# Sequence changes in a minibinder against a LysR family regulator

The target is a DNA-binding transcriptional regulator of the LysR family.

Target sequence: MVIRPALLPALAVFAAAARHQNFAHAAEELHLTASAVSHHVRKLESLLGTTLFQRHARGVTLTPEGRQLADAAAAALADVSAVAGNLRPDAGTRVLRISTLHSLVHCWLLPRLPQFCAAHPEVRLEIDTSPALARFDEGGPDLAVRYGPGHWPGLVAHHLMDDAMFPVASPRLPGVAGITDPRQIASLPLISDLTQQGWREWFRAAGVRGVRLPPMHSFSDSTDAMRAAAEGIGATLARRHLALGWLERGDVVRLPGPTMQARFAYYAVYPAHRPLAPAASKFIDWIKQQAKEAPWADAPERRPPGARRRKAREEAFLTRP

Starting binder sequence: SSYKDKLRALYPTMMPAFGRIMKALLQILAKNAPGDDAARAEIVDTFSDLMEKTRKIFKVLLA

Modelled complex:
Amino acid sequence: MVIRPALLPALAVFAAAARHQNFAHAAEELHLTASAVSHHVRKLESLLGTTLFQRHARGVTLTPEGRQLADAAAAALADVSAVAGNLRPDAGTRVLRISTLHSLVHCWLLPRLPQFCAAHPEVRLEIDTSPALARFDEGGPDLAVRYGPGHWPGLVAHHLMDDAMFPVASPRLPGVAGITDPRQIASLPLISDLTQQGWREWFRAAGVRGVRLPPMHSFSDSTDAMRAAAEGIGATLARRHLALGWLERGDVVRLPGPTMQARFAYYAVYPAHRPLAPAASKFIDWIKQQAKEAPWADAPERRPPGARRRKAREEAFLTRP
Amino acid sequence: SSYKDKLRALYPTMMPAFGRIMKALLQILAKNAPGDDAARAEIVDTFSDLMEKTRKIFKVLLA
Repeated sequence: MVIRPALLPALAVFAAAARHQNFAHAAEELHLTASAVSHHVRKLESLLGTTLFQRHARGVTLTPEGRQLADAAAAALADVSAVAGNLRPDAGTRVLRISTLHSLVHCWLLPRLPQFCAAHPEVRLEIDTSPALARFDEGGPDLAVRYGPGHWPGLVAHHLMDDAMFPVASPRLPGVAGITDPRQIASLPLISDLTQQGWREWFRAAGVRGVRLPPMHSFSDSTDAMRAAAEGIGATLARRHLALGWLERGDVVRLPGPTMQARFAYYAVYPAHRPLAPAASKFIDWIKQQAKEAPWADAPERRPPGARRRKAREEAFLTRP
Repeated sequence: SSYKDKLRALYPTMMPAFGRIMKALLQILAKNAPGDDAARAEIVDTFSDLMEKTRKIFKVLLA
């Protein structure tokens, strides 16, 4: 069987040129001349009937076709490299790389994480909450915890917990003590965490029509939005599973109005075509169990702490013979 | 052995990885040079040969 000698070497040279975006640097890596790199790239371009690079004064950039091919090559290498790493003899300590949301880590995961660490001392966690693209390529995470619709092309998704939102504010924010009606919340300064389900949708769910939303303070991270509310900057929409600590400390109180169900939920995700490392499998089993046991997932709707005591006493009185 | 179990995990990853690159090449070709049957055959034959050789190597290693 004769291997096609031009295509595979040309692909290898193309991949190096795409990483470097400089033919001379790719040539150095491959121990070739810059003219040899150019020759291999031109052969591949001739085969495909299009260019893969554009030349500029300071190097080369990928064309749309070049980016498509480079992305496919990078994804393929990352998948193989992740599995090949699992072939090394076990050295005892295994690094588990997790990509997830800062708010989930801060508010929900960290309070529970000591239990995982105690149960799995052989695992060293690397948790990345960077807002940058969480790609499952070479050097990327072993798994991610995402907030979304529950399906991502090429990924397995394990449902962890649904989400719901309700308004909260510091009890010290001027005007909060007088609020008895959802419409009145629009008179407070408002805080947005830039999600798709914001204050406009919440007021609609509360049956409040014709509301003019005041200018809002915006935070890209739900933890910062919750902290801003606790500091008395304004009212925010708290997430059911993330708000528990602030509510229990009394840093915020729940305002009148409905709990709005979220369109998205939390999922543990990883590539479908890649076997999980044992550490990742253990973490997924653990986080699923933690999510099943989470108080707010099974808890009934709760009023602010002071209002709960008064309301419960009043209801008990009314229901006794 | 434990090593063979790890090799069994590697094989299912390699075939889709090859397929991903071949699919990208064929999509680019179809858009930019439709009807170039010689180029299409070169791509398909190259990756078919690669996949078959990989299957044979893993069959030996896992025997």

All structures and binding effects described here are computed rather than measured, so they may be mistaken.

## Step 1: L7F+A17I+D49S

With L7F+A17I+D49S, the binder ranks far lower than the starting design, which remains the template, the best design so far. In binder helix 1, F7 only grazes target L87, as the leucine does, while I17 keeps target A76 and adds D79. S49 in helix 2 gains target I3. However, binder T13 loses target D79 and binder I21 loses target A73, suggesting that the larger side chain at position 17 may prop the helices apart.

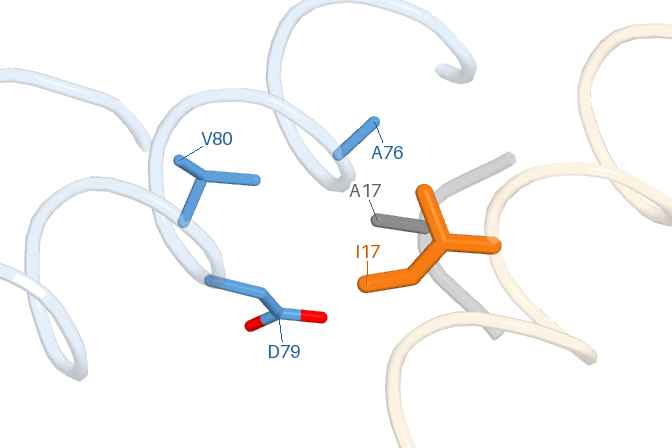
A17I beside target A76, D79 and V80, with the old side chain in gray, the new one in orange and target residues in blue. The close-ups each come from a single predicted structure, whose polar contacts are dashed; the discussion ignores those that don't recur across predictions.

## Step 2: K6Y+I21E+L25I

K6Y+I21E+L25I gives a large predicted loss, and the binder cannot be placed reliably on the target. In the template, binder K6 rests on target L87, binder I21 on target A73 and A76, and binder L25 among target L11, L48 and L69. Burying a glutamate against alanines, which cannot offset its charge, is a plausible cause, although the other changes may contribute.

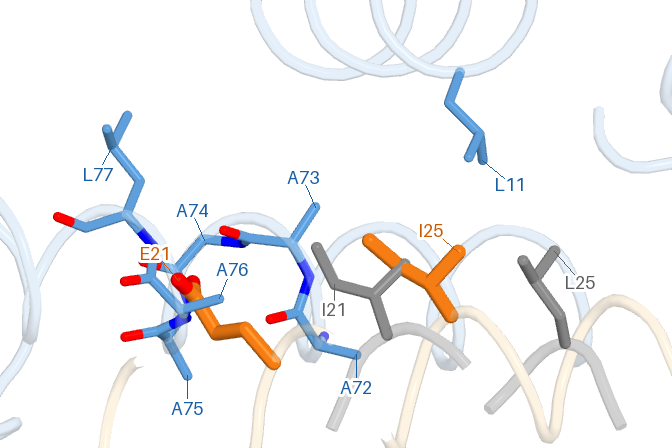
I21E and L25I laid onto the template's pose, with target L11 and A72 through L77.

## Step 3: I21L+L29N+F47L

Predicted binding is much weaker with I21L+L29N+F47L. Binder position 21 trades target A76 for A72. Binder N29 hydrogen bonds to the backbone of target L47 but gives up the leucine's contact with target L48. In helix 2, replacing binder F47 removes the contact with target L11 and leaves only a marginal one with target L7. The new hydrogen bond apparently does not repay the lost hydrophobic packing.

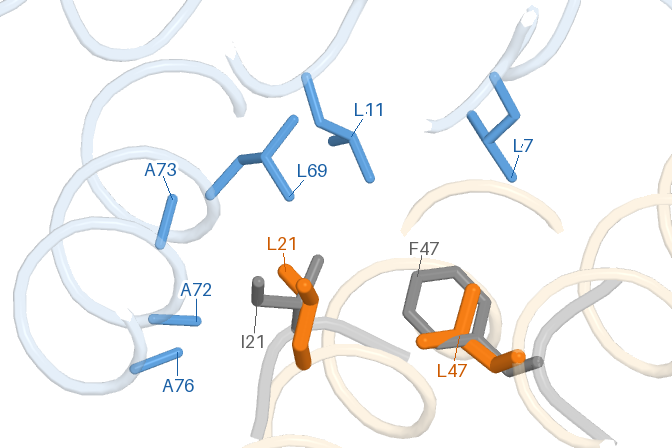
I21L and F47L with target L7, L11, L69, A72, A73 and A76.

## Step 4: L7S+I43S+D45T

The L7S+I43S+D45T variant ranks far worse and yields no dependable binding geometry. The original residues touch the target only lightly: binder L7 at target L87, binder I43 at target L7, L47 and L48, and binder D45 at target R4. Such faint contacts explain little. Replacing two hydrophobic side chains with serine may instead loosen the binder's own fold.

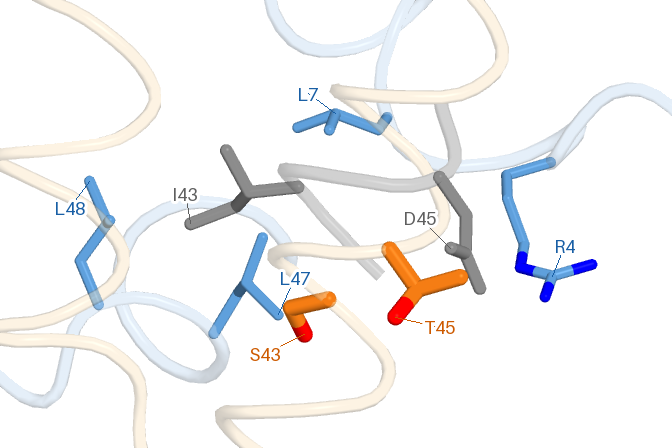
I43S and D45T superposed on the template's pose, near target R4, L7, L47 and L48.

## Step 5: I21M+D36V+D45N

I21M+D36V+D45N is predicted to diminish binding. Binder M21 reaches target L11, A72 and A73 but, like leucine in step 3, leaves target A76. The changes at binder loop position 36 and helix 2 position 45 remove glancing contacts with target L47 and R4, respectively. Branched isoleucine may fit the flat alanine patch better than other hydrophobic residues, though position 21 is never changed alone.

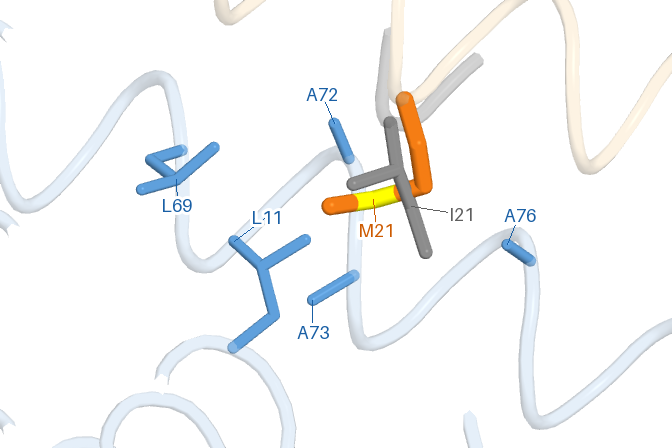
I21M among target L11, L69, A72, A73 and A76.

## Step 6: A9V+N32A+D36N

A9V+N32A+D36N leaves the ranking essentially unchanged and is not carried forward. Binder V9 sits more firmly against target V83, binder A32 still meets target T50, and binder N36 still brushes target L47. Binder L7 and I21 also gain contact with target L87 and L11, respectively. These peripheral positions appear tolerant, and the added contacts bring no net benefit.

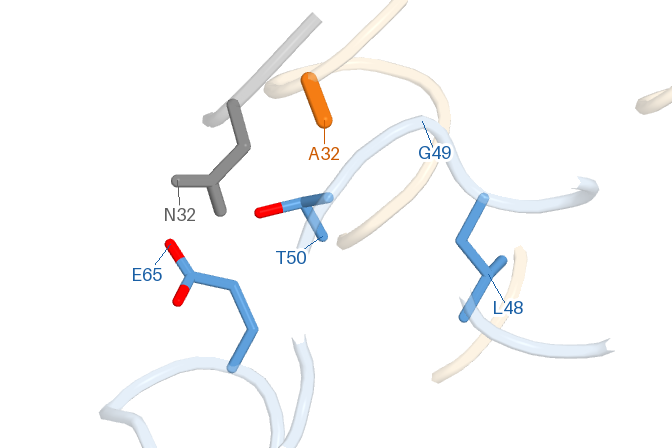
N32A near target L48, G49, T50 and E65.

## Step 7: M15Q+F18Y+Q27E

M15Q+F18Y+Q27E gives a predicted gain, and the variant becomes the template. All three changes lie in binder helix 1. E27 hydrogen bonds to target Q68 just as the glutamine does, and positions 15 and 18 have no persistent target contact before or after. Binder T13 even loses its contact with target D79, so the contacts do not explain the gain. More polar side chains at 15 and 18 may suit their surroundings, or the carboxylate at 27 may be a better hydrogen bond acceptor.

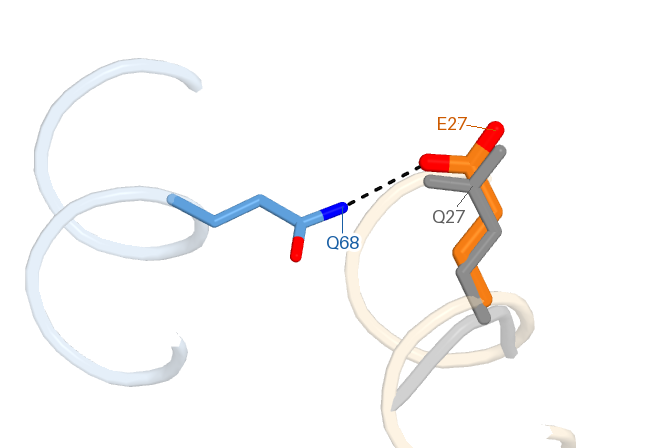
Q27E beside target Q68.

## Step 8: A9Y+A33W+E42M

Against the new template, A9Y+A33W+E42M ranks far lower. Binder Y9 moves from the edge of target V83 to target P275 and P278, outside the main site. W33 in the binder loop settles against target L48 and G49, and M42 in helix 2 against target R4, L7 and L47. Contacts grow, so they offer no direct explanation. Bulky groups at the rim, or removal of an acid near target R4, may be costly.

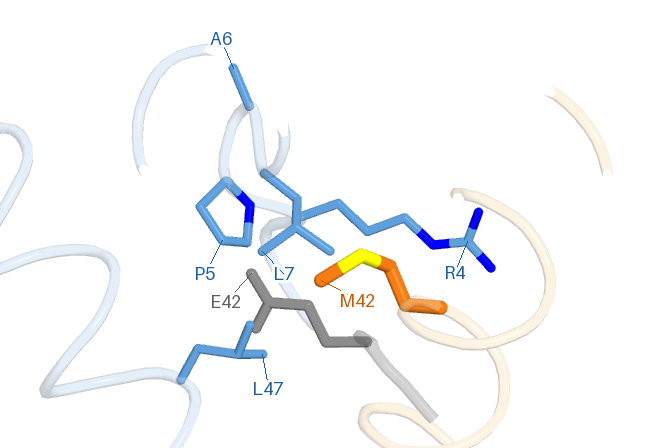
E42M with target R4, P5, A6, L7 and L47.

## Step 9: M14F+I28Y+F47Y

A large predicted loss follows M14F+I28Y+F47Y, and the binder's position on the target becomes uncertain. In the template, binder M14 contacts target V80, binder I28 lies between target L48, E65 and Q68, and binder F47 meets target L11. Each replacement is larger, and the tyrosines bring hydroxyl groups toward leucines. Crowding or an unpaired buried hydroxyl could account for the result.

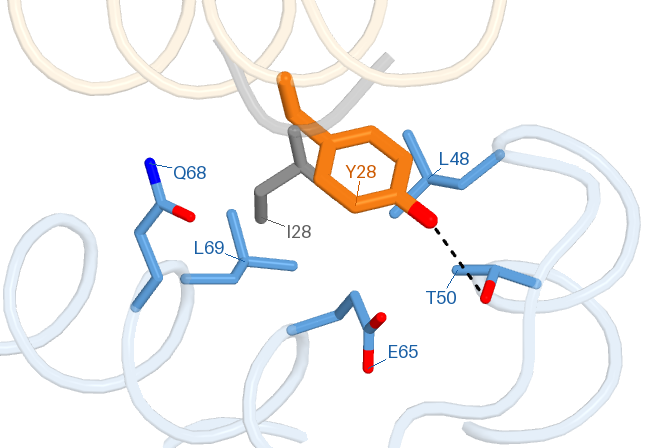
I28Y with target L48, T50, E65, Q68 and L69.

## Step 10: L25R+E27K+I43L

L25R+E27K+I43L is predicted to diminish binding sharply, and no trustworthy complex emerges. Arginine puts a charge where binder L25 nestles among target L11, L48 and L69, which seems the likeliest cause. E27K also reverses the charge of the residue bonded to target Q68, and I43L reshapes a side chain that rests on target L47.

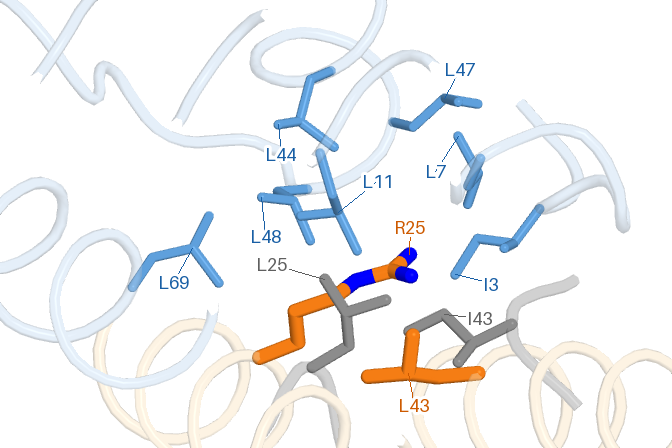
L25R and I43L with target I3, L7, L11, L44, L47, L48 and L69.

## Step 11: K6I+R20K+L29I

The binder ranks worse with K6I+R20K+L29I. Binder I6 and I29 retain the contacts with target L87 and L48, respectively. Binder K20 keeps the salt bridge to target D79 and the contact with A75, but no longer covers target A72. Arginine may therefore serve as a broad packing surface as well as a charge, although the other two changes could share in the loss.

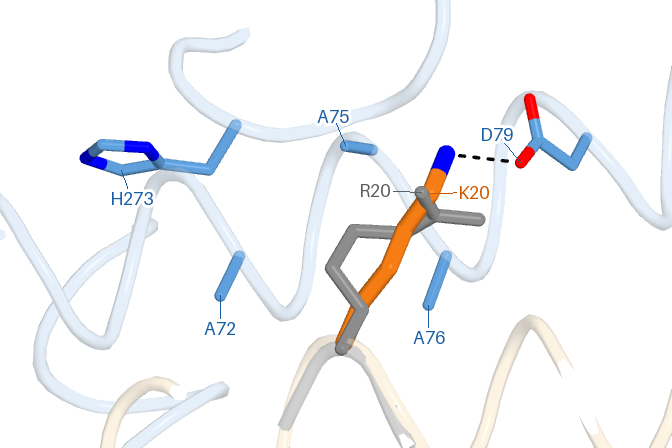
R20K with target A72, A75, A76, D79 and H273.

## Step 12: P12R+P16S+V44T

P12R+P16S+V44T is predicted to boost binding, and all three changes enter the template. None of these positions holds a lasting target contact before or after. Near the start of helix 1, however, binder K6 now lies against target N86 and hydrogen bonds to its backbone, and binder L7 closes onto target L87.

Proline lacks the backbone NH needed for helical hydrogen bonding, so removing two prolines may regularize helix 1 and seat its N-terminal end better. A contribution from V44T in helix 2 cannot be excluded.

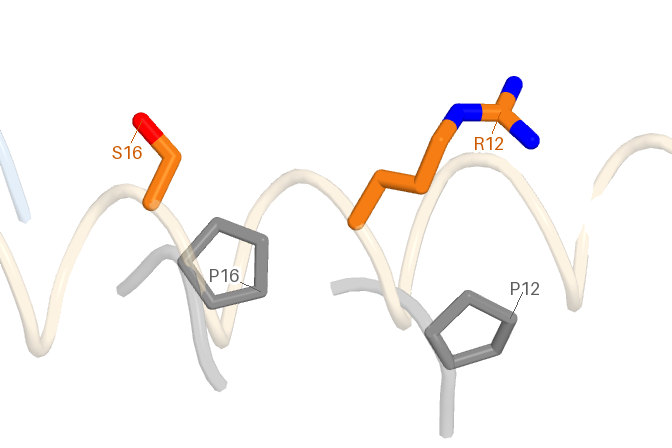
P12R and P16S, with no target residue near enough to be drawn.

## Step 13: R20M+I28T+E42S

Relative to the updated template, R20M+I28T+E42S ranks much worse. Binder M20 keeps target A75 but loses A72 and the salt bridge to D79. The smaller binder T28 no longer reaches target Q68, and binder S42 only skims target L47, where the glutamate makes firm contact. Each change thins a different part of the interface, so the loss may be cumulative.

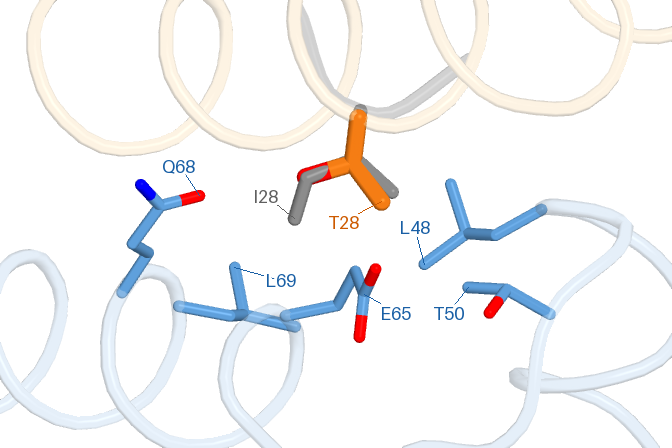
I28T beside target L48, T50, E65, Q68 and L69.

## Step 14: L7I+L29P+E42Y

L7I+L29P+E42Y produces a large predicted loss. Binder I7 and P29 retain only faint contact with target L87 and L48, respectively. Binder R20 slips from target A72 and A75 to A76, and binder I28 loses target Q68, consistent with proline distorting helix 1. Binder Y42 adds contacts with target R4 and L7, including a hydrogen bond to the latter's backbone, but these do not rescue the variant.

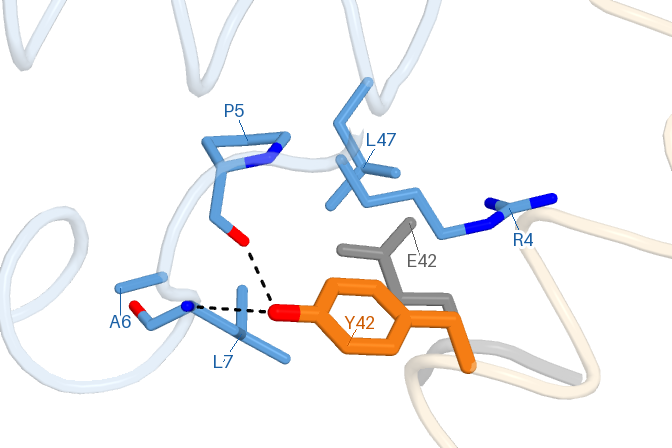
E42Y near target R4, P5, A6, L7 and L47.

## Step 15: K6S+L10D+L25M

Predicted binding is weaker with K6S+L10D+L25M. Binder S6 leaves target N86 and L87 and bonds to the backbone of target L276. Binder D10 keeps target V83 but loses A84, and binder Y3 and L7 both release target L87. Farther along, binder M25 exchanges target L69 for L7. Despite new contacts elsewhere, such as binder F58 with target L87, short polar residues seem to loosen the start of helix 1 from this largely nonpolar surface.

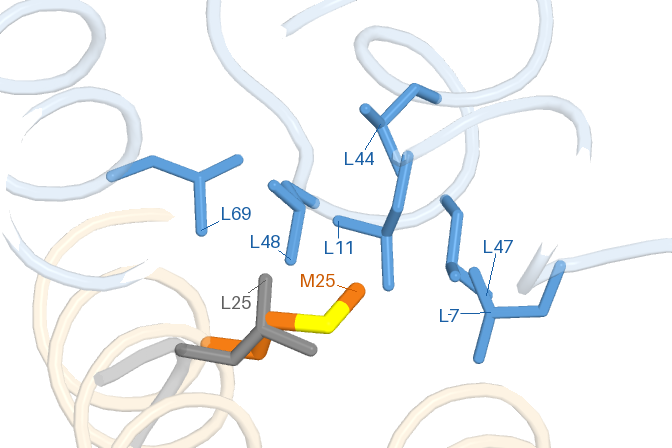
L25M among target L7, L11, L44, L47, L48 and L69.

## Step 16: K6R+A39S+V60K

K6R+A39S+V60K ranks about level with the template, which is retained. Binder R6 reproduces the lysine's contacts with target N86 and L87, including the backbone hydrogen bond, suggesting that either long basic residue serves. In helix 2, binder S39 stays against target L47 and adds a hydrogen bond to its backbone without evident benefit. Binder position 60 remains off the interface.

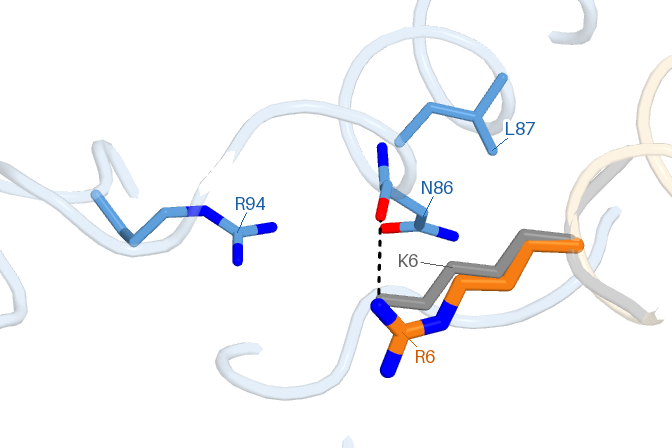
K6R with target N86, L87 and R94.

## Step 17: K6R+L10I+A24D

With K6R+L10I+A24D, the design ranks far lower. Binder R6 behaves as in step 16, and binder I10 keeps target V83 and A84 while adding L87. Binder A24 lightly touches target Q68, L69 and A72, whereas D24 presses on Q68 and hydrogen bonds to it. Nearby, binder R20 loses target A72 and A75, and binder I21 loses target A73. The aspartate is the likeliest cause, since it may push apart closely spaced helices.

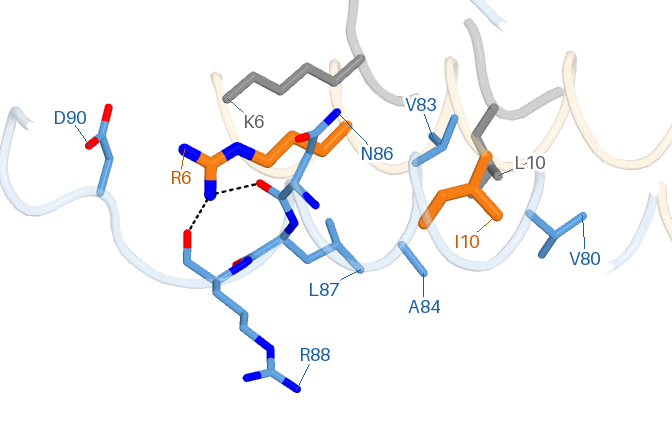
K6R and L10I with target V80, V83, A84, N86, L87, R88 and D90.

## Final design: P12R+M15Q+P16S+F18Y+Q27E+V44T

The best design overall is the template from step 12, which also carries the changes from step 7. It ranks far higher than the starting binder, and its interface is predicted with confidence.

Final binder sequence: SSYKDKLRALYRTMQSAYGRIMKALLEILAKNAPGDDAARAEITDTFSDLMEKTRKIFKVLLA

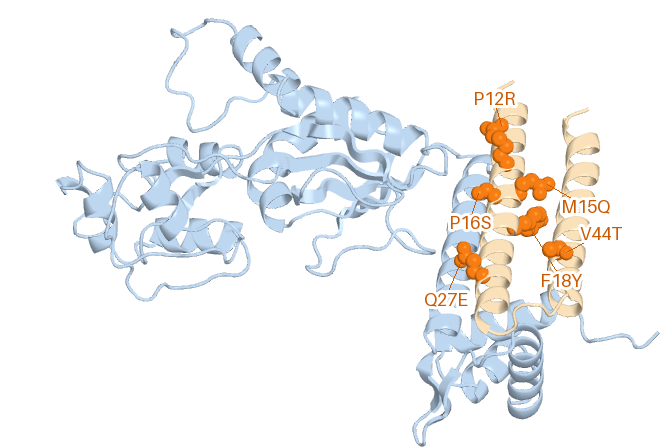
The whole final complex, with the target in pale blue, the binder in pale orange and side chains that differ from the start as orange spheres.

## What the predictions favor for this target

The predictions favor a long, regular helix 1 laid along a surface rich in alanine and leucine. Five of the six retained changes make no sustained target contact, suggesting that the gains come largely from better presentation of existing contacts. Because every step combines changes, preferences at single positions are inferences.

At the start of helix 1, binder Y3, L7, L10, T13 and M14 supply mostly nonpolar cover for target V80, V83, A84 and L87, while lysine or arginine at position 6 reaches the backbone of target N86. In the middle, the target's alanines appear to prefer small residues at binder 17 and 24, isoleucine at 21, and arginine at 20 to pair with target D79. Binder L25, I28 and L29 engage the leucine cluster around target L48, and binder E27 hydrogen bonds to target Q68. In helix 2, a small residue at 39, together with E42 and I43, meets target L47, while binder T46, F47 and L50 cover target L7, L8 and L11.

The predictions disfavor variants with charge at binder 10, 21, 24 or 25, larger aromatic residues at 14, 28 and 47, replacements for R20 or E42, or proline within helix 1. Extra contacts at the rim bring no dependable gain, and the higher-ranking designs keep the hydrophobic center intact.